Nanobody design against a DUF6894 domain

The site on this DUF6894 domain-containing protein from Alphaproteobacteria mixes hydrophobic helix and strand residues with charges of both signs. A binder has to cover the nonpolar surface without leaving the neighbouring polar groups short of partners.

Target: MPRYFFHVRDGQSLPDRTGKELPNISAAKQQAVHLAGGLLKADNGAFWSGEEWQMEVVDEAGLVLFTLDFLATESPAVRAGRSAGQG

Starting nanobody (VHH): QVQLVESGGGLVQAGDSLRLSCAASGRTDDIYVIAWFRQAPGKEREFVAAIWVLIEKPYYADSVRGRFTISKDNAKNTVNLRMNSLKSEDTAIYYCAADTRGEIDDVSREEDYDYWGQGTQVTVSS

Predicted structure:
Amino acid sequence: MPRYFFHVRDGQSLPDRTGKELPNISAAKQQAVHLAGGLLKADNGAFWSGEEWQMEVVDEAGLVLFTLDFLATESPAVRAGRSAGQG
Amino acid sequence: QVQLVESGGGLVQAGDSLRLSCAASGRTDDIYVIAWFRQAPGKEREFVAAIWVLIEKPYYADSVRGRFTISKDNAKNTVNLRMNSLKSEDTAIYYCAADTRGEIDDVSREEDYDYWGQGTQVTVSS
Repeated sequence: MPRYFFHVRDGQSLPDRTGKELPNISAAKQQAVHLAGGLLKADNGAFWSGEEWQMEVVDEAGLVLFTLDFLATESPAVRAGRSAGQG
Repeated sequence: QVQLVESGGGLVQAGDSLRLSCAASGRTDDIYVIAWFRQAPGKEREFVAAIWVLIEKPYYADSVRGRFTISKDNAKNTVNLRMNSLKSEDTAIYYCAADTRGEIDDVSREEDYDYWGQGTQVTVSS
């Protein structure tokens, strides 16, 4: 079974050194969405601090197969009115 | 299909350090998250720390942040909790838990973990 690696960048580099054996790239895409969903929910407050979030899925040879990018954009009006942040 | 065994508990003095280990066996490739919970006498079990196994991303309860470190030891296939600057409030039974379903909503919710160890006692004397 091919092995896929799910590297994450969420303001810092979080490499997947273990990988997961999955039957094909369709399964890897489903796994990527599942993992991304869990990570984003668990890191709820930190994402809104303006950090970009990316998952890069590579094969055993290190070839990038696809990426997931998650970006939130706050309007300038909301940013201008924001009181002191979560400190 | 996953078994978890905690080790490293004991009696220590306030200010000491202690390292707990969680050894996983069976279908360990199914594990997404490993967490530590603790339960003091007469209290509800509470979240301590968790780690997403693949990318080794840690999460901590506020009460232990800066004092405790969760990490994965790939050579020994264990997840360790290094506890520094121990206080009497840290006295508890420490449980290792694993999520193998990949459906965790909140790493701090004990209901999201489907396998549990039997616990190891940590006692911090003044």

Numbering is sequential along each chain, with no antibody scheme. All structures and binding changes here are computed predictions, not observations.

At the start, the binder's CDR2 covers target helix residues L35, G38, L39 and A42 and reaches the loop around D16. CDR1 meets target K20 and Q31, and CDR3 meets target H34 and K41. Substitutions always refer to the binder and are made on the current lead, initially the starting design.

1. With W52F, L54R and G102H, interaction with the target is predicted to be disfavoured. In CDR2, the smaller F52 gives up target L35 and reaches A42, while R54 leaves target T18 and G19 and brings a positive charge near K20. That repulsion may outweigh the new contact between H102 in CDR3 and target H34. CDR1 also loses contacts.

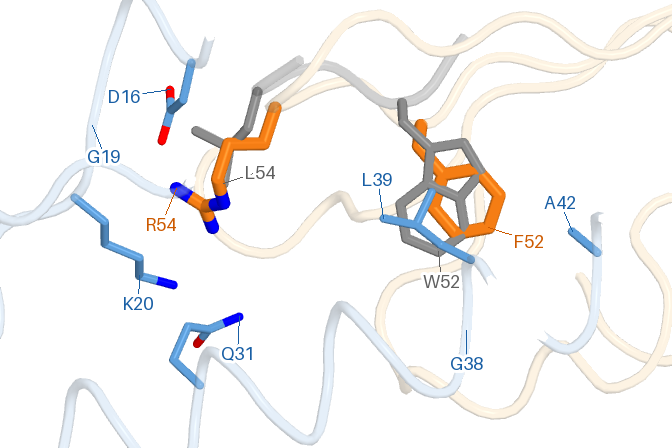
L54R and W52F near target D16, K20, G38 and L39, with old side chains gray, new ones orange and target residues blue. Each close-up shows one of several predicted models, with close polar atoms joined by dashes; the text goes by what most predictions agree on, which may be fewer bonds.

2. The L54I and Y59R variant loses predicted strength against the current lead. I54 keeps target D16 but trades T18 and G19 for L35, which binder W52 releases. R59 replaces ring contact with target A42 by a hydrogen bond to its backbone. Thinner coverage of the target loop may contribute.

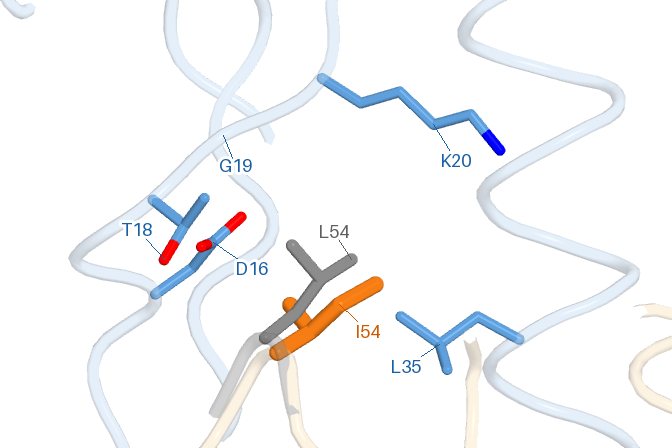
L54I among target D16, T18, G19 and L35.

3. Y32F, K57E and R101Q together are a large predicted loss for binding. The variant cannot be placed reliably, so only the old contacts offer clues. F32 lacks the hydroxyl available for bonding to target Q31, and E57 puts an acid where lysine paired with target D10. Binder R101 had no stable contact to lose.

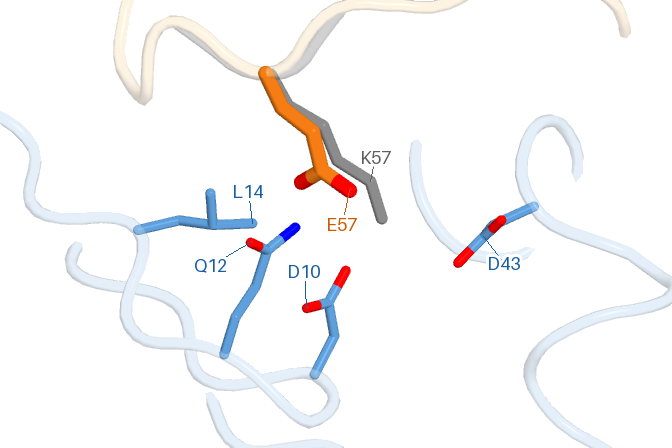
K57E overlaid on the earlier design's pose, near target D10, Q12, L14 and D43.

4. Under D29P and G102R, predicted binding is worse. The binding geometry is uncertain, but both original residues hydrogen-bond through their backbones, D29 to target K20 and G102 to target H34. Proline's constraint and arginine's bulk could disturb those arrangements.

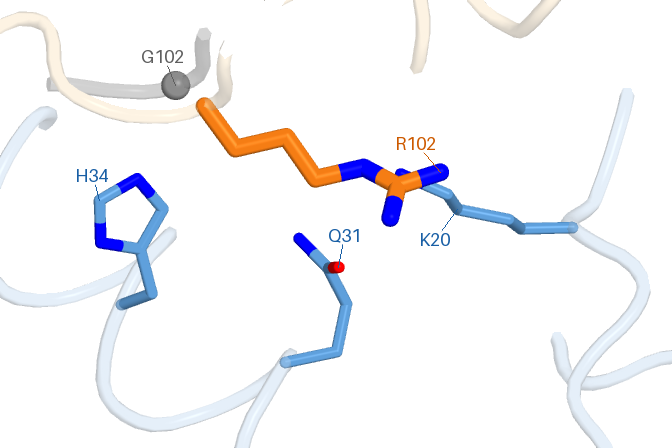
G102R near target K20, Q31 and H34.

5. With Y32Q and W52S, the target is expected to find the binder a much looser partner. No dependable complex emerges. Y32 lay against target K20 and Q31, and W52 covered target L35, G38 and L39, so small or flexible polar replacements probably sacrifice much buried surface.

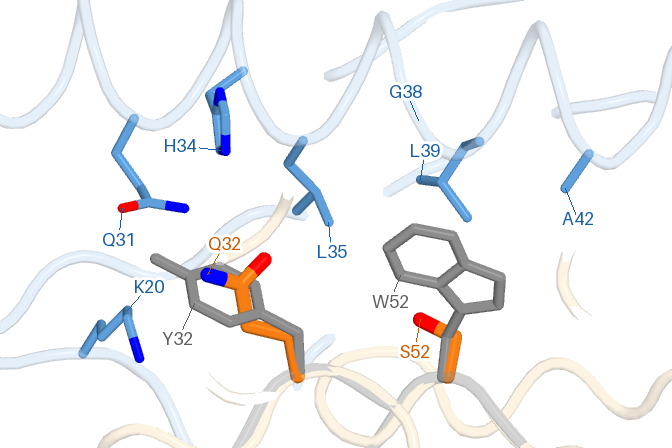
Y32Q and W52S overlaid on the earlier design's pose, near target Q31, L35, G38 and L39.

6. Carrying D29Q, L54Y and G102K, the binder is predicted to bind worse than the current lead. The substitutions alter residues that met target K20, the D16–G19 loop and H34, respectively. With the new orientation unresolved, the contacts cannot identify the cause.

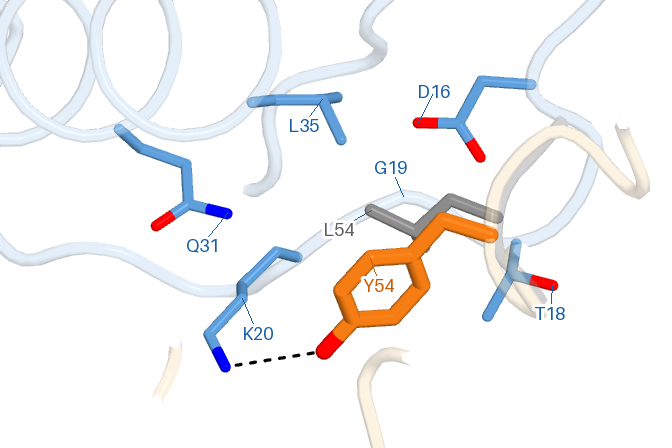
L54Y near target D16, T18, G19 and K20.

7. Under D30Y, Y59N and I104T, the modelled interaction is strongly disfavoured. Binder D30 and I104 only grazed the target, whereas Y59 rested on target A42. Losing that ring is a plausible cost, though the variant's placement is too uncertain to confirm it.

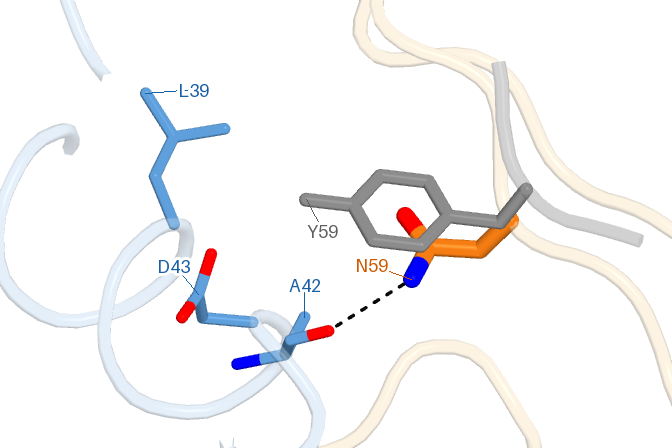
Y59N near target L39, A42 and D43.

8. The R101E and E103D variant gains predicted strength and becomes the current lead. In CDR3, E101 makes a backbone hydrogen bond to target H34, where arginine had no lasting contact. D103 lightly meets target H34 and K41, and binder Y32 gains contact with H34. A more negative loop may suit the nearby target lysine.

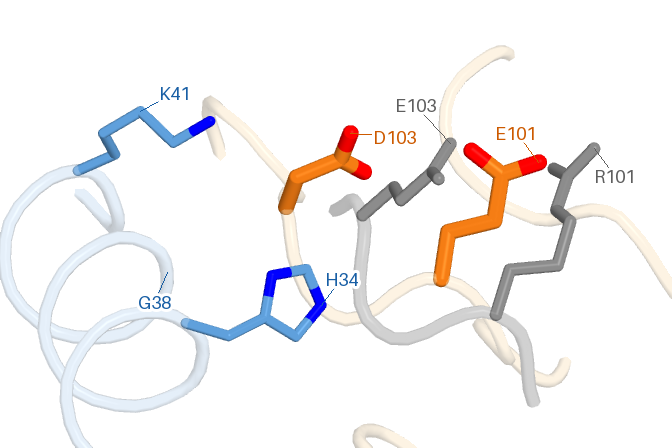
R101E and E103D near target H34, G38 and K41.

9. L54P with I104V is a predicted loss for binding. P54 gains a main-chain hydrogen bond with target R17 but abandons leucine's contacts with F6, D16 and G19, while V104 stays peripheral. Binder Y32, K57 and K72 also lose contacts, suggesting that the disturbance spreads.

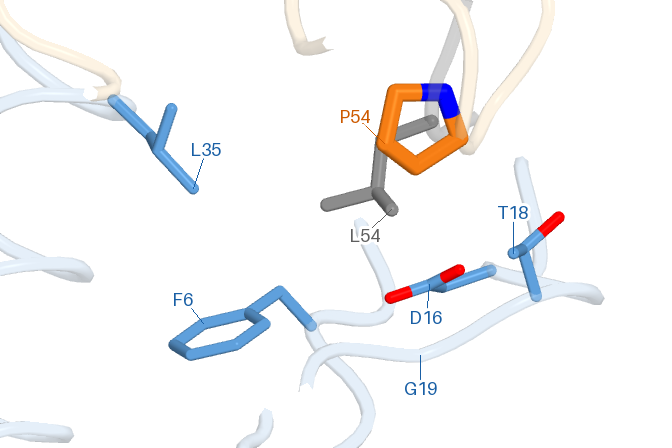
L54P near target F6, D16, T18 and G19.

10. Under Y32H, L54V and V107A, computed binding is far worse. There is no trustworthy structure, but all three side chains shrink. Y32 engaged target Q31 and H34, and L54 reached target F6, D16 and G19, making them likelier sources of the loss than V107, which only brushed target A42.

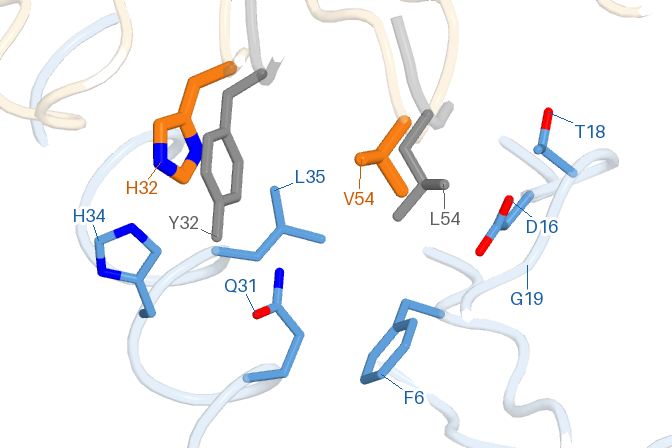
Y32H and L54V near target F6, D16, Q31 and H34.

11. With D29S, I55Q and I104L, the target is predicted to find the binder a tighter partner. S29 restores a backbone hydrogen bond to target K20, and L104 makes one to target K41. Q55 retains contact with target V8, L14 and L39 while bonding to the backbone of F6. Any of these bonds may help, and all three substitutions are carried forward.

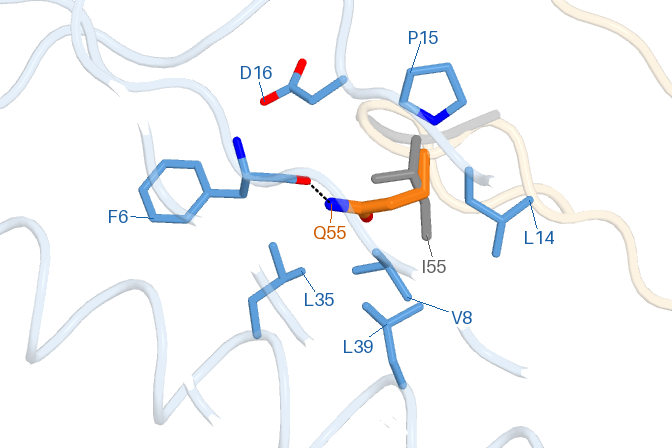
I55Q among target F6, V8, L14 and L39.

12. Carrying Y32K, G102S and D105S, the binder is expected to bind far worse than the current lead. Its position on the target is unclear. K32 replaces a ring that contacted target Q31, H34 and L35 with a positive charge near K20. S105 cannot keep the salt bridge to target K41, and S102 adds a side chain close to the target helix.

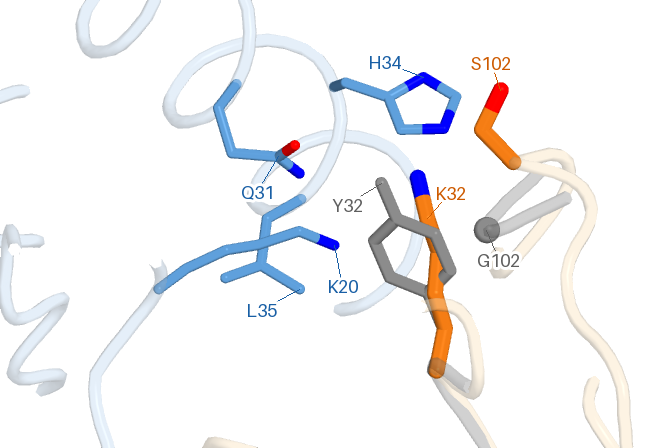
Y32K and G102S overlaid on the earlier design's pose, near target K20, Q31, H34 and L35.

13. Under S29L, Y32N and L54Y, the predicted interaction is strongly disfavoured. N32 still hydrogen-bonds to target K20 and Q31 but loses the ring's packing against Q31, H34 and L35, suggesting that polar bonds alone are insufficient there. L29 loses the backbone bond to target K20, while Y54 broadens contact with the target loop.

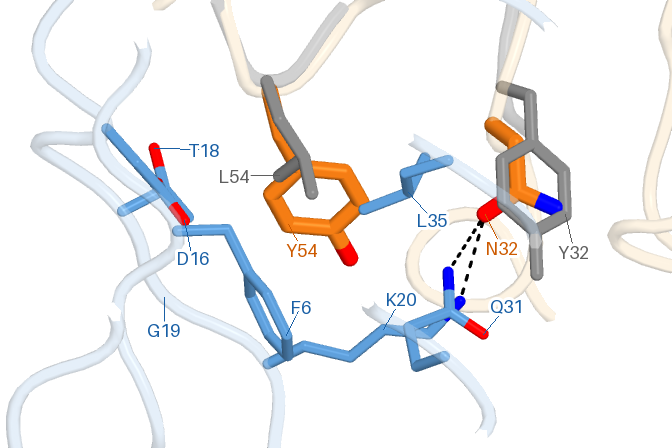
Y32N and L54Y near target D16, K20, Q31 and L35.

14. The Q55A, P58I and D112Y variant gains predicted strength and becomes the current lead. A55 keeps only target V8, and neither I58 nor Y112 makes a persistent contact. Binder L54 gains target L35 and framework N74 bonds to target R17 and T18, although binder D105 loses its salt bridge to K41. CDR2 may settle differently, but the contacts do not clearly explain the gain.

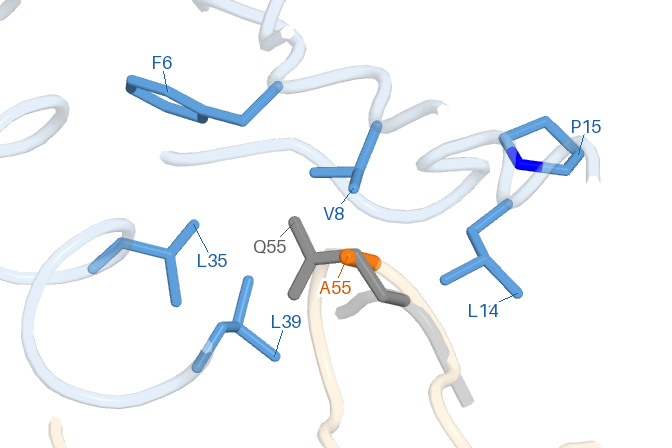
Q55A near target F6, V8, L14 and L39.

15. L54N with G102Y is a large predicted loss for binding. No reliable arrangement is found. N54 puts a polar amide where leucine covered target D16, T18, G19 and L35, and Y102 may crowd target H34 and G38.

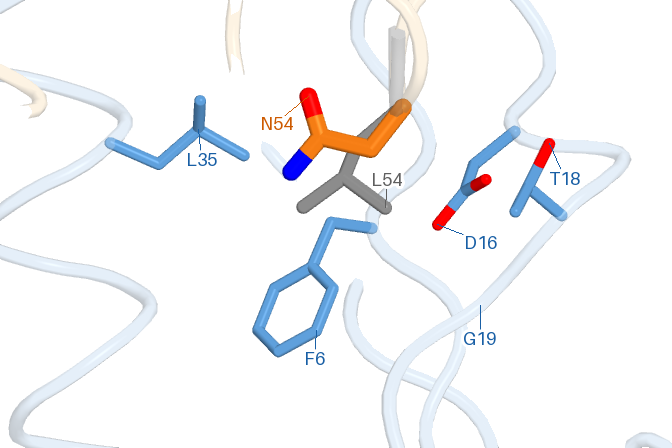
L54N overlaid on the earlier design's pose, near target D16, T18, G19 and L35.

16. Under Y32F, W52F and A55I, modelled binding is far worse. F32 contacts target Q31 and H34 but loses the hydrogen bond to Q31. F52 meets the same target residues with a smaller ring, and I55 adds target L14, D16 and L39. Binder E56 and N74 lose their bonds to target R17, so the added nonpolar contact apparently fails to offset the losses.

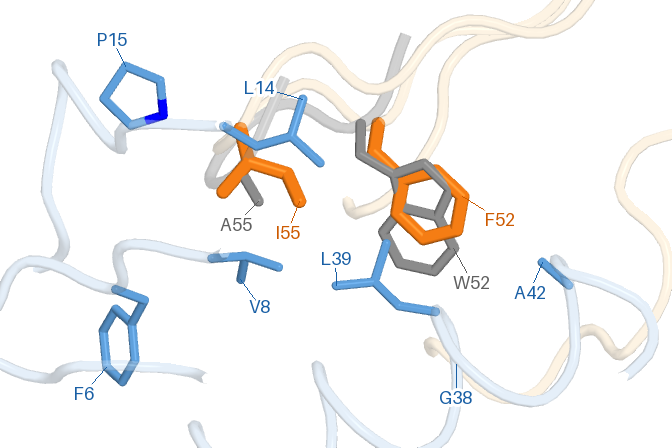
W52F and A55I near target V8, L14, G38 and L39.

17. With W52L, Y59A and D103S, the target is expected to find the binder a much looser partner. The structure is uncertain, but leucine probably cannot match tryptophan's coverage of target L35, G38, L39 and A42. S103 forfeits a salt bridge to target K41, and A59 removes a ring at the interface's edge.

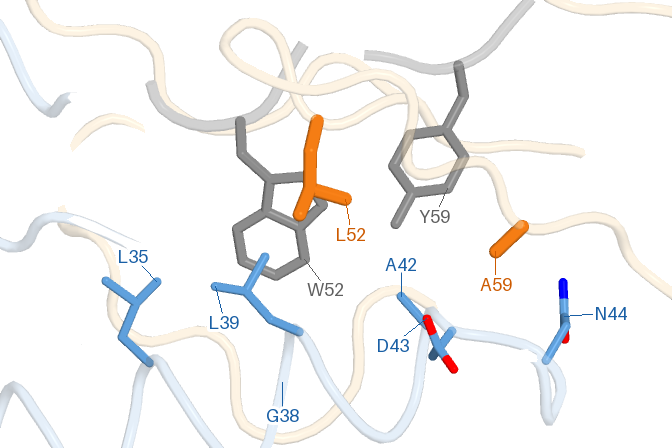
W52L and Y59A near target L35, L39, A42 and D43.

18. Carrying S29T and L54Y, the binder is predicted to bind like the current lead, which is retained. T29 preserves the backbone bond to target K20. Y54 keeps target D16, T18 and G19 and trades L35 for K20, while binder Y32 picks up L35. Tyrosine thus appears tolerable here, so the losses in variants 6 and 13 may stem from their other substitutions.

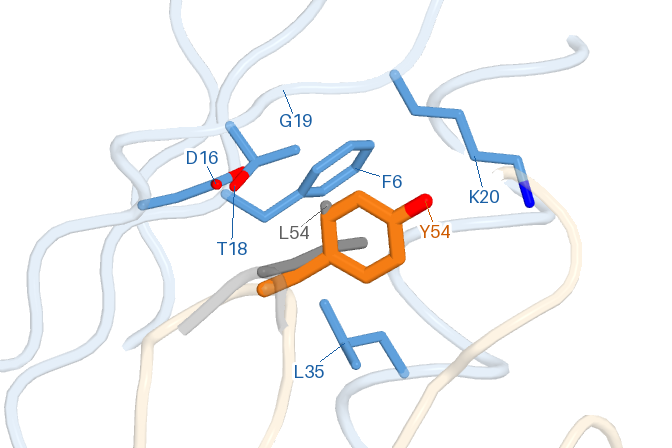
L54Y among target D16, T18, G19, K20 and L35.

The best design is variant 14, with a confidently modelled interface and far better predicted binding than the start. It carries D29S, I55A, P58I, R101E, E103D, I104L and D112Y.

Final sequence: QVQLVESGGGLVQAGDSLRLSCAASGRTSDIYVIAWFRQAPGKEREFVAAIWVLAEKIYYADSVRGRFTISKDNAKNTVNLRMNSLKSEDTAIYYCAADTEGDLDDVSREEYYDYWGQGTQVTVSS

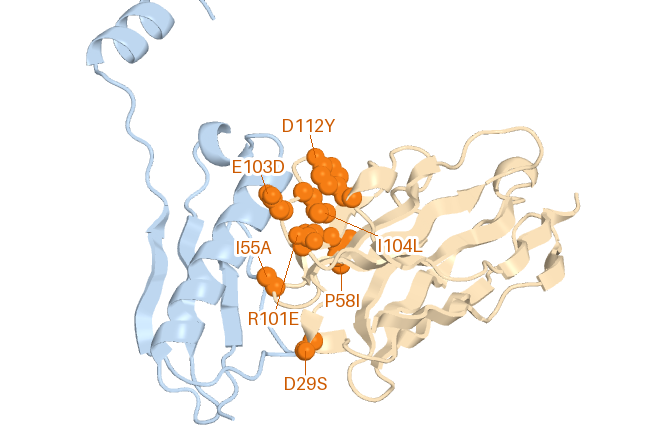
The final complex, with the target pale blue, the binder pale orange and side chains that differ from the start as orange spheres.

Because substitutions came in groups, preferences at single positions are inferences. The predictions favour aromatic coverage of the target helix, with binder W52 over L35, G38, L39 and A42, and binder Y32 against H34 while bonding to Q31. Every variant replacing either residue fares worse. Position 54 suits leucine or tyrosine spread across the target's D16–G19 loop, while alanine suffices at 55.

Around this core, the predictions favour complementary charge: binder K57 with target D10 and D43, binder E56 with target R17, and an acidic CDR3 with D103 beside target K41. Serine or threonine at 29 preserves the backbone bond to target K20, and framework K72 and N74 bond to target T18. The modelled outcomes argue against positive charge near target K20, shrinking either central aromatic, and replacing binder Y59 or G102.